Biochemist: How does this 74-residue minibinder sit on its target, muconolactone delta-isomerase?

Target: MEYLTDLVTTVPEGTSPTRVDELRAAEKIRAVELAKAGHLVRLWRPPLDPGEWRSIGLFRANDEAELHEILASLPLHIWMKVTITPLTPHPNDPEYRALQAGGHLQV

Starting design: QRLFSSLSSLAALINFFRQELLLRFVRMQRASSSEERRRLYDEIRRFYEEQVAAHPEYAEEITRVFEEIERLLQ

The two are predicted to dock like this:
């Protein structure tokens, strides 16, 4: 199942810039792992105000319990508030229609 | 309930281990010399061995996480 996530990061007061940079680098590595595992599909930046740290992600997981485990595995999760929107295919989704047209299952 | 508590403990341990491991590898990758990089790698292996020794019941999962990250960074 696919999930749209809004990931808002807030760094606690007094956190050193070095600590923030280390967690960012660790997050990058974890994101590569999740993409290779088929869990992280897309990641975008929305329009942001100065100082705002927010991303939009498309995740794939079996259910919300697995999604929460995946999100908890992100190094920056300790500083995140995440909004999750479960998604189902729209009948007019070009990807859904292409899958329906090309899906040849053995009868 | 005991099974549920055990699963929560494993997940919490694995997240702690993964995050500490990733941070230590980041510091190693940023080392300014080969000598420092080797020293930091030796510390990473010691940390891994300590976690396996402290949590023998989860040794396989701890090892899987270590090997997956190490492989990714090669």
């Amino acid at each position: 199942m696919e999930y749209l996530t809004d990931l808002v990061t807030t760094v606690p007061e007094g956190t050193s810039p070095t600590r923030v940079d280390e967690l960012r680098a660790a997050e990058k590595i974890r994101a590569v792992e999740l993409a290779k595992a088929g869990h992280l599909v897309r990641l975008w930046r929305p329009p942001l105000d100065p100082g705002e740290w927010r991303s939009i992600g498309l995740f794939r997981a079996n259910d919300e319990a697995e999604l929460h485990e995946i999100l908890a595995s992100l190094p920056l999760h300790i500083w995140m508030k995440v909004t999750i929107t479960p998604l189902t295919p729209h009948p007019n989704d070009p990807e859904y229609r292409a899958l329906q047209a090309g899906g040849h299952l053995q009868v | 309930q005991r099974l549920f508590s055990s699963l929560s403990s494993l997940a919490a341990l694995i997240n702690f281990f993964r995050q500490e491991l990733l941070l230590r590898f980041v510091r190693m990758q940023r080392a300014s010399s080969s000598e420092e990089r080797r020293r930091l790698y030796d510390e990473i292996r010691r940390f891994y061995e300590e976690q396996v020794a402290a949590h023998p019941e989860y040794a396989e999962e701890i090892t899987r996480v270590f090997e997956e990250i190490e492989r990714l960074l090669q």

Structural biologist: All the structures and binding effects here are computed, not measured. The binder lays helices 1 and 3 against a mostly helical patch. From helix 1, L22 rests on target A26 and I29, L23 on target E22 and L23, and V26 on target E22, A25 and A26. Binder Q19 meets target P75 and hydrogen-bonds to the backbone of target L74, while binder R27 forms a salt bridge with target E22.

From helix 3, L72 lies against target V32, E33 and K36, and L73 against target I29. Like charges also come close: binder R18 to target R30, binder R27 to target R19, and binder E68 to target E33.

Biochemist: What happens when the binder takes R18Q, L23F and L73E?

Structural biologist: Predicted affinity decreases sharply, and the mutant has no reliable placement on the target. Q18 removes a positive charge beside target R30, but F23 brings a bulky ring to target E22 and L23, and E73 puts a charge where leucine covered target I29. Either could spoil the packing, though their effects can't be separated.

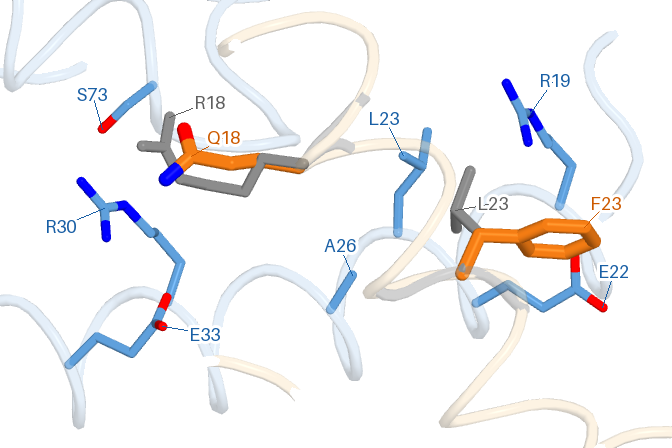
Binder L23F and R18Q are overlaid on the earlier pose near target E22, L23 and R30, with old side chains gray, new ones orange and target residues blue. Throughout, dashed lines are the polar contacts of just the one model drawn; a bond that most other predictions lack is treated as absent in the text.

Biochemist: And V26L on its own?

Structural biologist: This mutant is expected to be a much weaker binder. Valine fits against target E22, A25 and A26, whereas with leucine no convincing complex emerges. The small alanines probably let the helices approach too closely for a longer side chain.

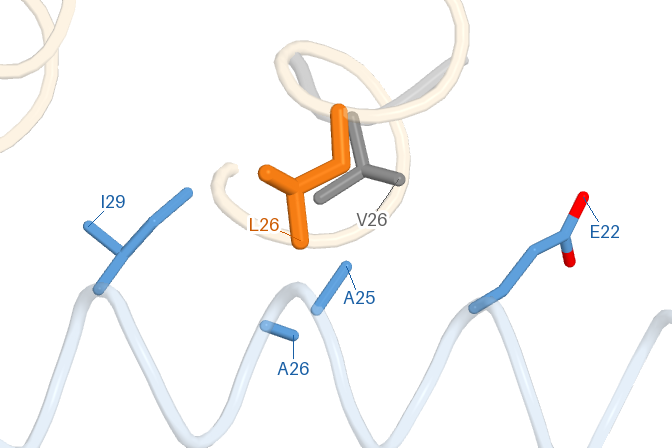
Binder V26L is overlaid on the earlier pose beside target E22, A25 and A26.

Biochemist: How about N15S with L23F?

Structural biologist: Predicted affinity decreases greatly, leaving the binding position uncertain. In helix 1, N15 only grazes target A72 and S73, while binder L23 sits against target E22 and L23. The ring may fit poorly there, but the serine could also be responsible.

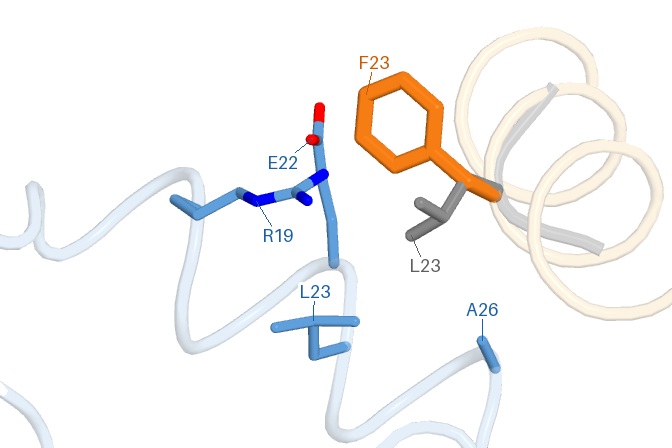
Binder L23F is overlaid on the earlier pose near target R19, E22 and L23.

Biochemist: What does Q29R do?

Structural biologist: Predicted affinity is essentially unchanged. Glutamine and arginine alike just brush target I29 from this helix 1 position, so the added charge appears to gain nothing. The starting design remains the best design so far.

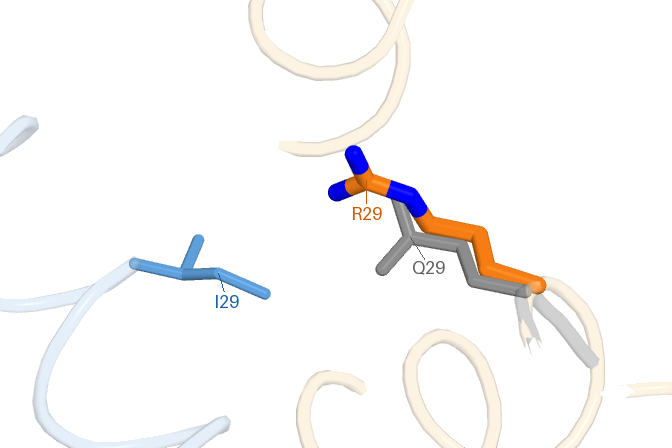
Binder Q29R is shown beside target I29.

Biochemist: What about L22F, R30H and E68L together?

Structural biologist: The result is expected to be a far weaker binder, and its docking is unresolved. Binder R30 only skimmed target D21, E22 and A25, and replacing binder E68 should ease repulsion from target E33. I suspect phenylalanine is too large for the leucine's place on target A26 and I29, but this mutant doesn't isolate it.

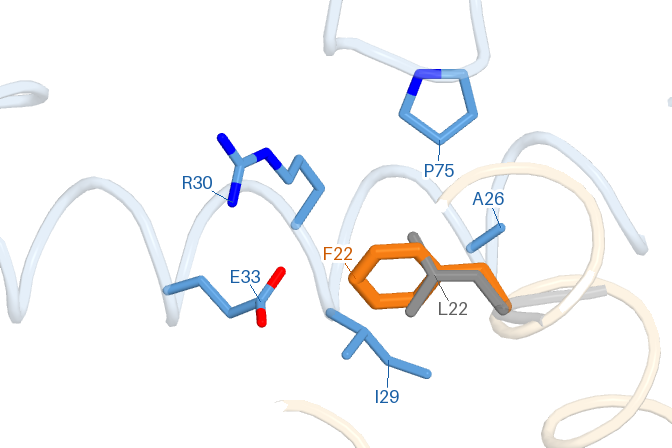
Binder L22F is overlaid on the earlier pose near target A26, I29 and P75.

Biochemist: And L22F with V26E and R27M?

Structural biologist: Again predicted affinity decreases steeply, with no dependable bound arrangement. Each helix 1 mutation has a plausible cost. F22 adds bulk at target A26 and I29, the new glutamate brings charge to the nonpolar target A25 and A26, and M27 cannot keep the salt bridge to target E22.

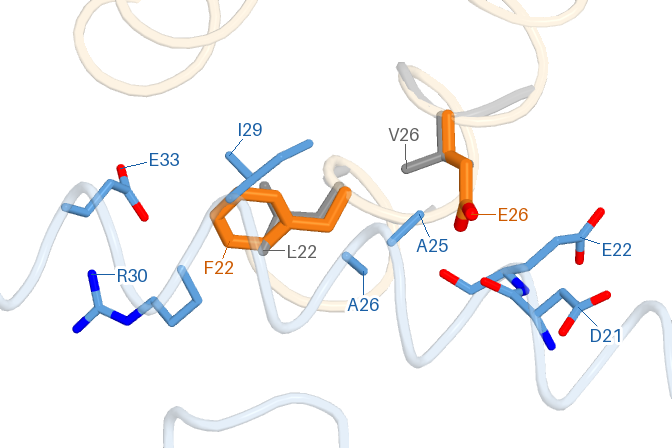
Binder L22F and V26E are overlaid on the earlier pose along target A25, A26 and I29.

Biochemist: How do R18A, L23F and Q29L fare?

Structural biologist: They are expected to make a much weaker binder, one that can't be placed with any certainty. Alanine removes the like charge near target R30, but also the long side chain that leaned on it. Binder Q29 had little contact with target I29 to lose. L23F is a recurring suspect, though always in company.

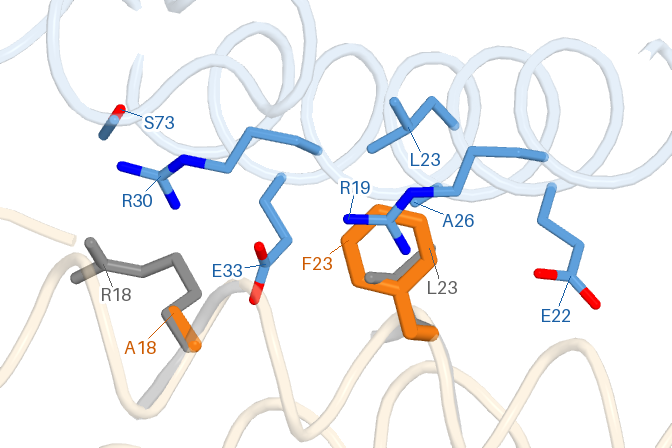
Binder L23F and R18A are overlaid on the earlier pose near target E22, L23 and R30.

Biochemist: What about L22A alone?

Structural biologist: That is enough for a large decrease in predicted affinity. Leucine spans target A26 and I29, and with only a methyl group in its place the binder finds no clear seat. This hydrophobic contact seems to anchor helix 1.

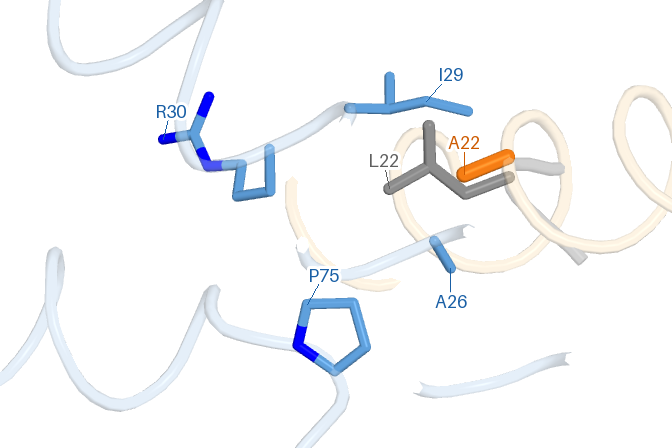
Binder L22A is shown facing target A26 and I29.

Biochemist: What does L72V do in helix 3?

Structural biologist: Predicted affinity increases. Valine keeps the contacts with target V32 and E33 and gives up target K36, while the backbone of binder I69 gains a hydrogen bond to target E33. The shorter side chain may let helix 3 settle more snugly. This becomes the best design so far, and L72V is carried forward.

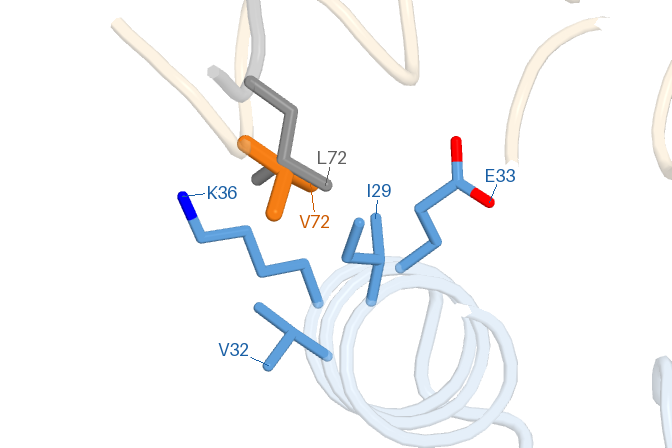
Binder L72V is shown with target V32, E33 and K36.

Biochemist: On that background, what about R18E and L23Q?

Structural biologist: The mutant is expected to be a far weaker binder, with no trustworthy pose. Glutamate might seem a natural partner for target R30, but the arginine it replaces lay against both that residue and target S73. Glutamine also makes the contact with target E22 and L23 more polar. Lost packing may outweigh any improvement in charge.

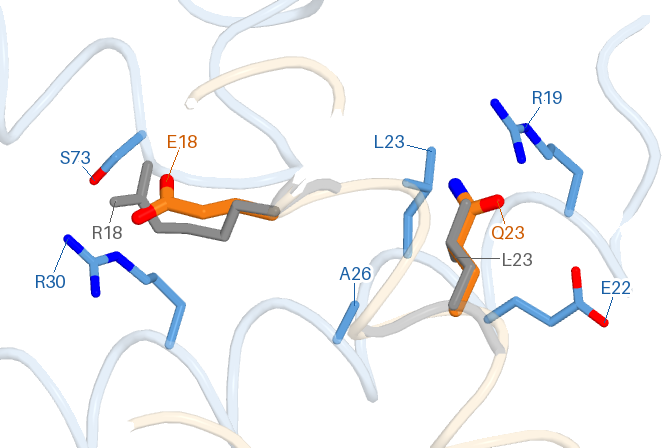
Binder R18E and L23Q are overlaid on the earlier pose near target L23, R30 and S73.

Biochemist: And N15A by itself?

Structural biologist: Predicted affinity decreases sharply, and the complex becomes ill-defined. The asparagine's faint contact with target A72 and S73 doesn't explain so large an effect. It does caution against blaming L23F alone for the earlier mutant that included N15S.

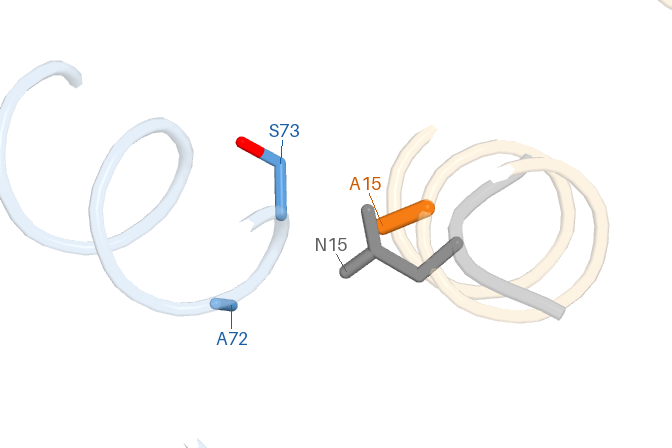
Binder N15A is shown near target A72 and S73.

Biochemist: What comes of A11L with Q19L?

Structural biologist: This one is expected to be a stronger binder. In helix 1, A11 had no stable contact, whereas L11 reaches target E69. Binder Q19 by now only grazes target P75, and L19 packs against it, a suitable pairing of leucine with a nonpolar proline ring. Either mutation or both may account for the gain, and both join the best design so far.

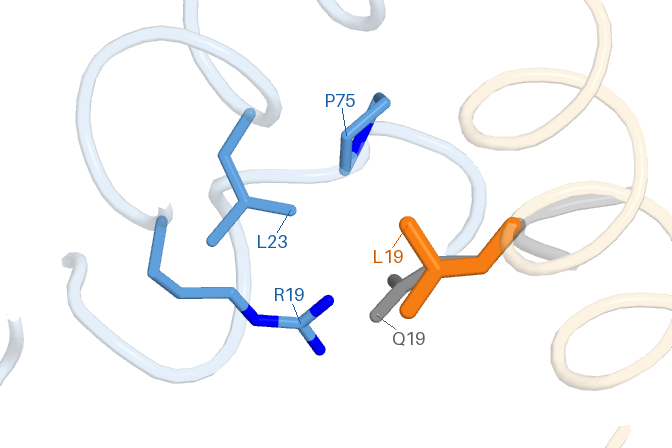
Binder Q19L is shown with target R19, L23 and P75.

Biochemist: How about N15F, L22F and V72E?

Structural biologist: There is a large decrease in predicted affinity, and no binding mode is credible. The mutant replaces the sensitive asparagine near target A72 and S73, enlarges the side chain now nestled against target A26, I29 and P75, and swaps valine for an acid beside target V32 and E33. Crowding and repulsion could both contribute.

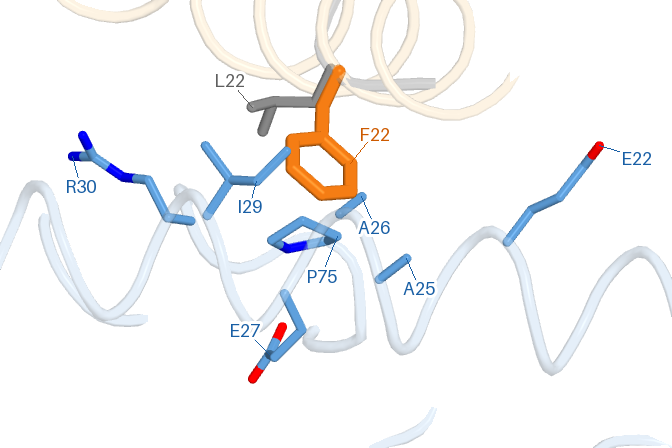
Binder L22F is overlaid on the earlier pose among target A26, I29 and P75.

Biochemist: What about L11I, L23F and I69F?

Structural biologist: A much weaker binder is expected, with its position left in doubt. I11 reshapes the contact with target E69, and F23 again brings a ring to target E22 and L23. Binder I69 bonds to target E33 through its backbone, so phenylalanine would presumably disturb that only indirectly, by shifting helix 3. No single cause is established.

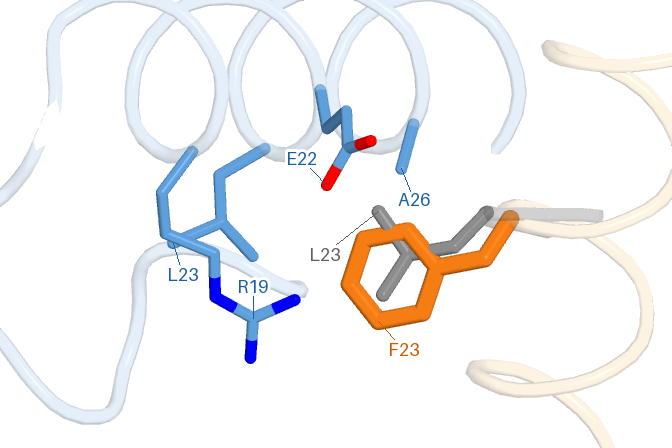
Binder L23F is shown with target E22, L23 and A26.

Biochemist: And L11Q, N15L and L23Y?

Structural biologist: Predicted affinity decreases greatly, and the binder has no well-defined site. Glutamine replaces the leucine on target E69, the asparagine near target A72 and S73 is lost, and tyrosine presents another aromatic ring to target E22 and L23. That fits a preference for leucine at binder position 23, although losing N15 might suffice.

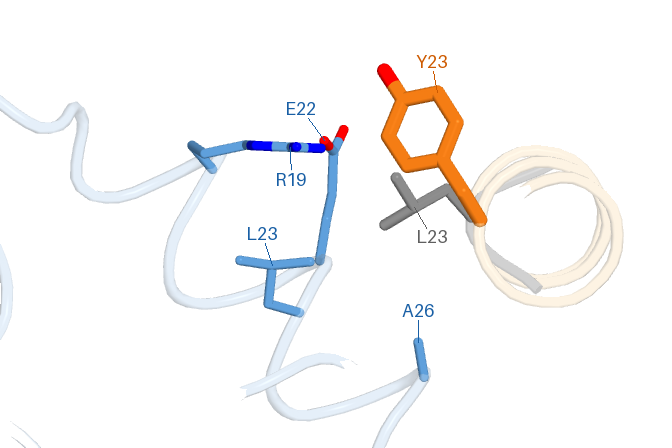
Binder L23Y is shown with target R19, E22 and L23.

Biochemist: What do L7K, S32G and E68S do?

Structural biologist: Together they increase predicted affinity. In helix 1, L7 made no lasting contact, but K7 forms a salt bridge with target E69. In helix 3, S68 hydrogen-bonds to target E33, where glutamate had set one negative charge beside another. Binder position 32, in a loop, has no steady contact either way. The better match to the target's acids is the likely reason, though no mutation is isolated. All three enter the best design so far.

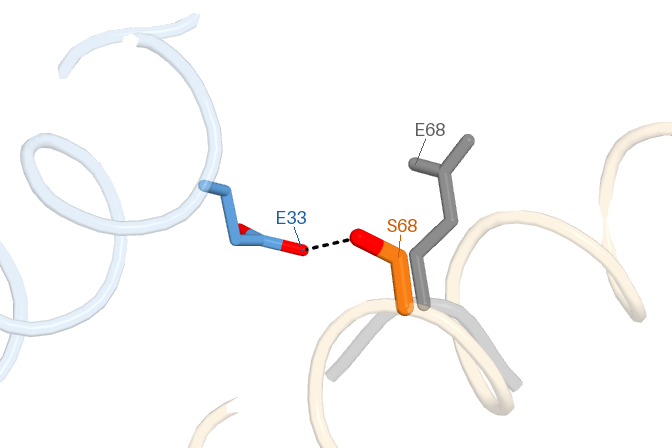
Binder E68S is shown beside target E33.

Biochemist: What about Q1S?

Structural biologist: Predicted affinity stays about level. Neither residue engages the target consistently from the binder's N-terminal loop, and the mutation is not kept.

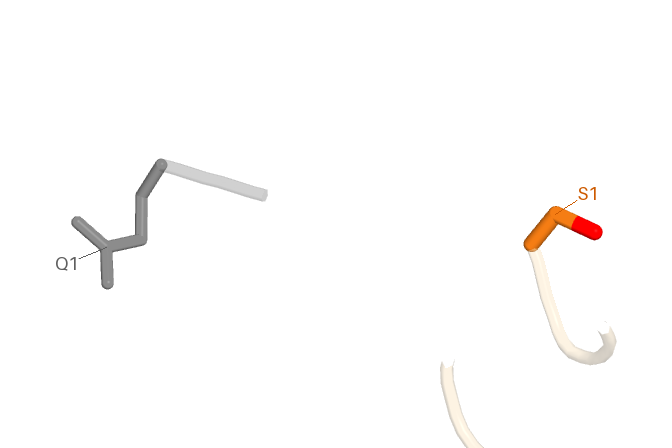
Binder Q1S is shown with the old binder overlaid on the new pose and no target residue near enough to draw.

Biochemist: Which design is best overall?

Structural biologist: The one carrying L7K, A11L, Q19L, S32G, E68S and L72V. It is expected to be a far stronger binder than the start, and its interface is modelled with confidence.

Its sequence is: QRLFSSKSSLLALINFFRLELLLRFVRMQRAGSSEERRRLYDEIRRFYEEQVAAHPEYAEEITRVFESIERVLQ

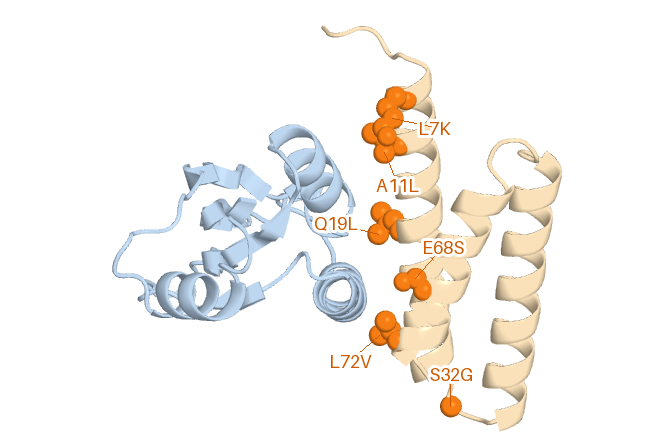
The final complex shows the target in pale blue and the binder in pale orange, with side chains that differ from the start as orange spheres.

Biochemist: So what does this target want from a binder?

Structural biologist: The predictions favor a closely fitted aliphatic core. Binder L22 covers target A26, I29 and P75, binder V26 meets target A25 and A26, binder L23 lies on target E22 and L23, and binder L19 rests on target P75. From helix 3, V72 and L73 share target I29, with V72 also on target V32 and E33. Size matters: single mutations favor leucine over alanine at 22, and valine over leucine at 26 and 72.

Around that core, they favor partners for the target's acids. Binder K7, R27 and R30 form salt bridges with target E69, E22 and D21, respectively, and binder L11 adds packing on target E69. Binder S68 and the I69 backbone hydrogen-bond to target E33. Binder N15 is best kept, although its contacts don't say why.

The predictions also lean against aromatic rings at binder positions 22 and 23, acids at 26, 72 and 73, and replacing binder R18, but those warnings are less certain because they come only from combined mutations.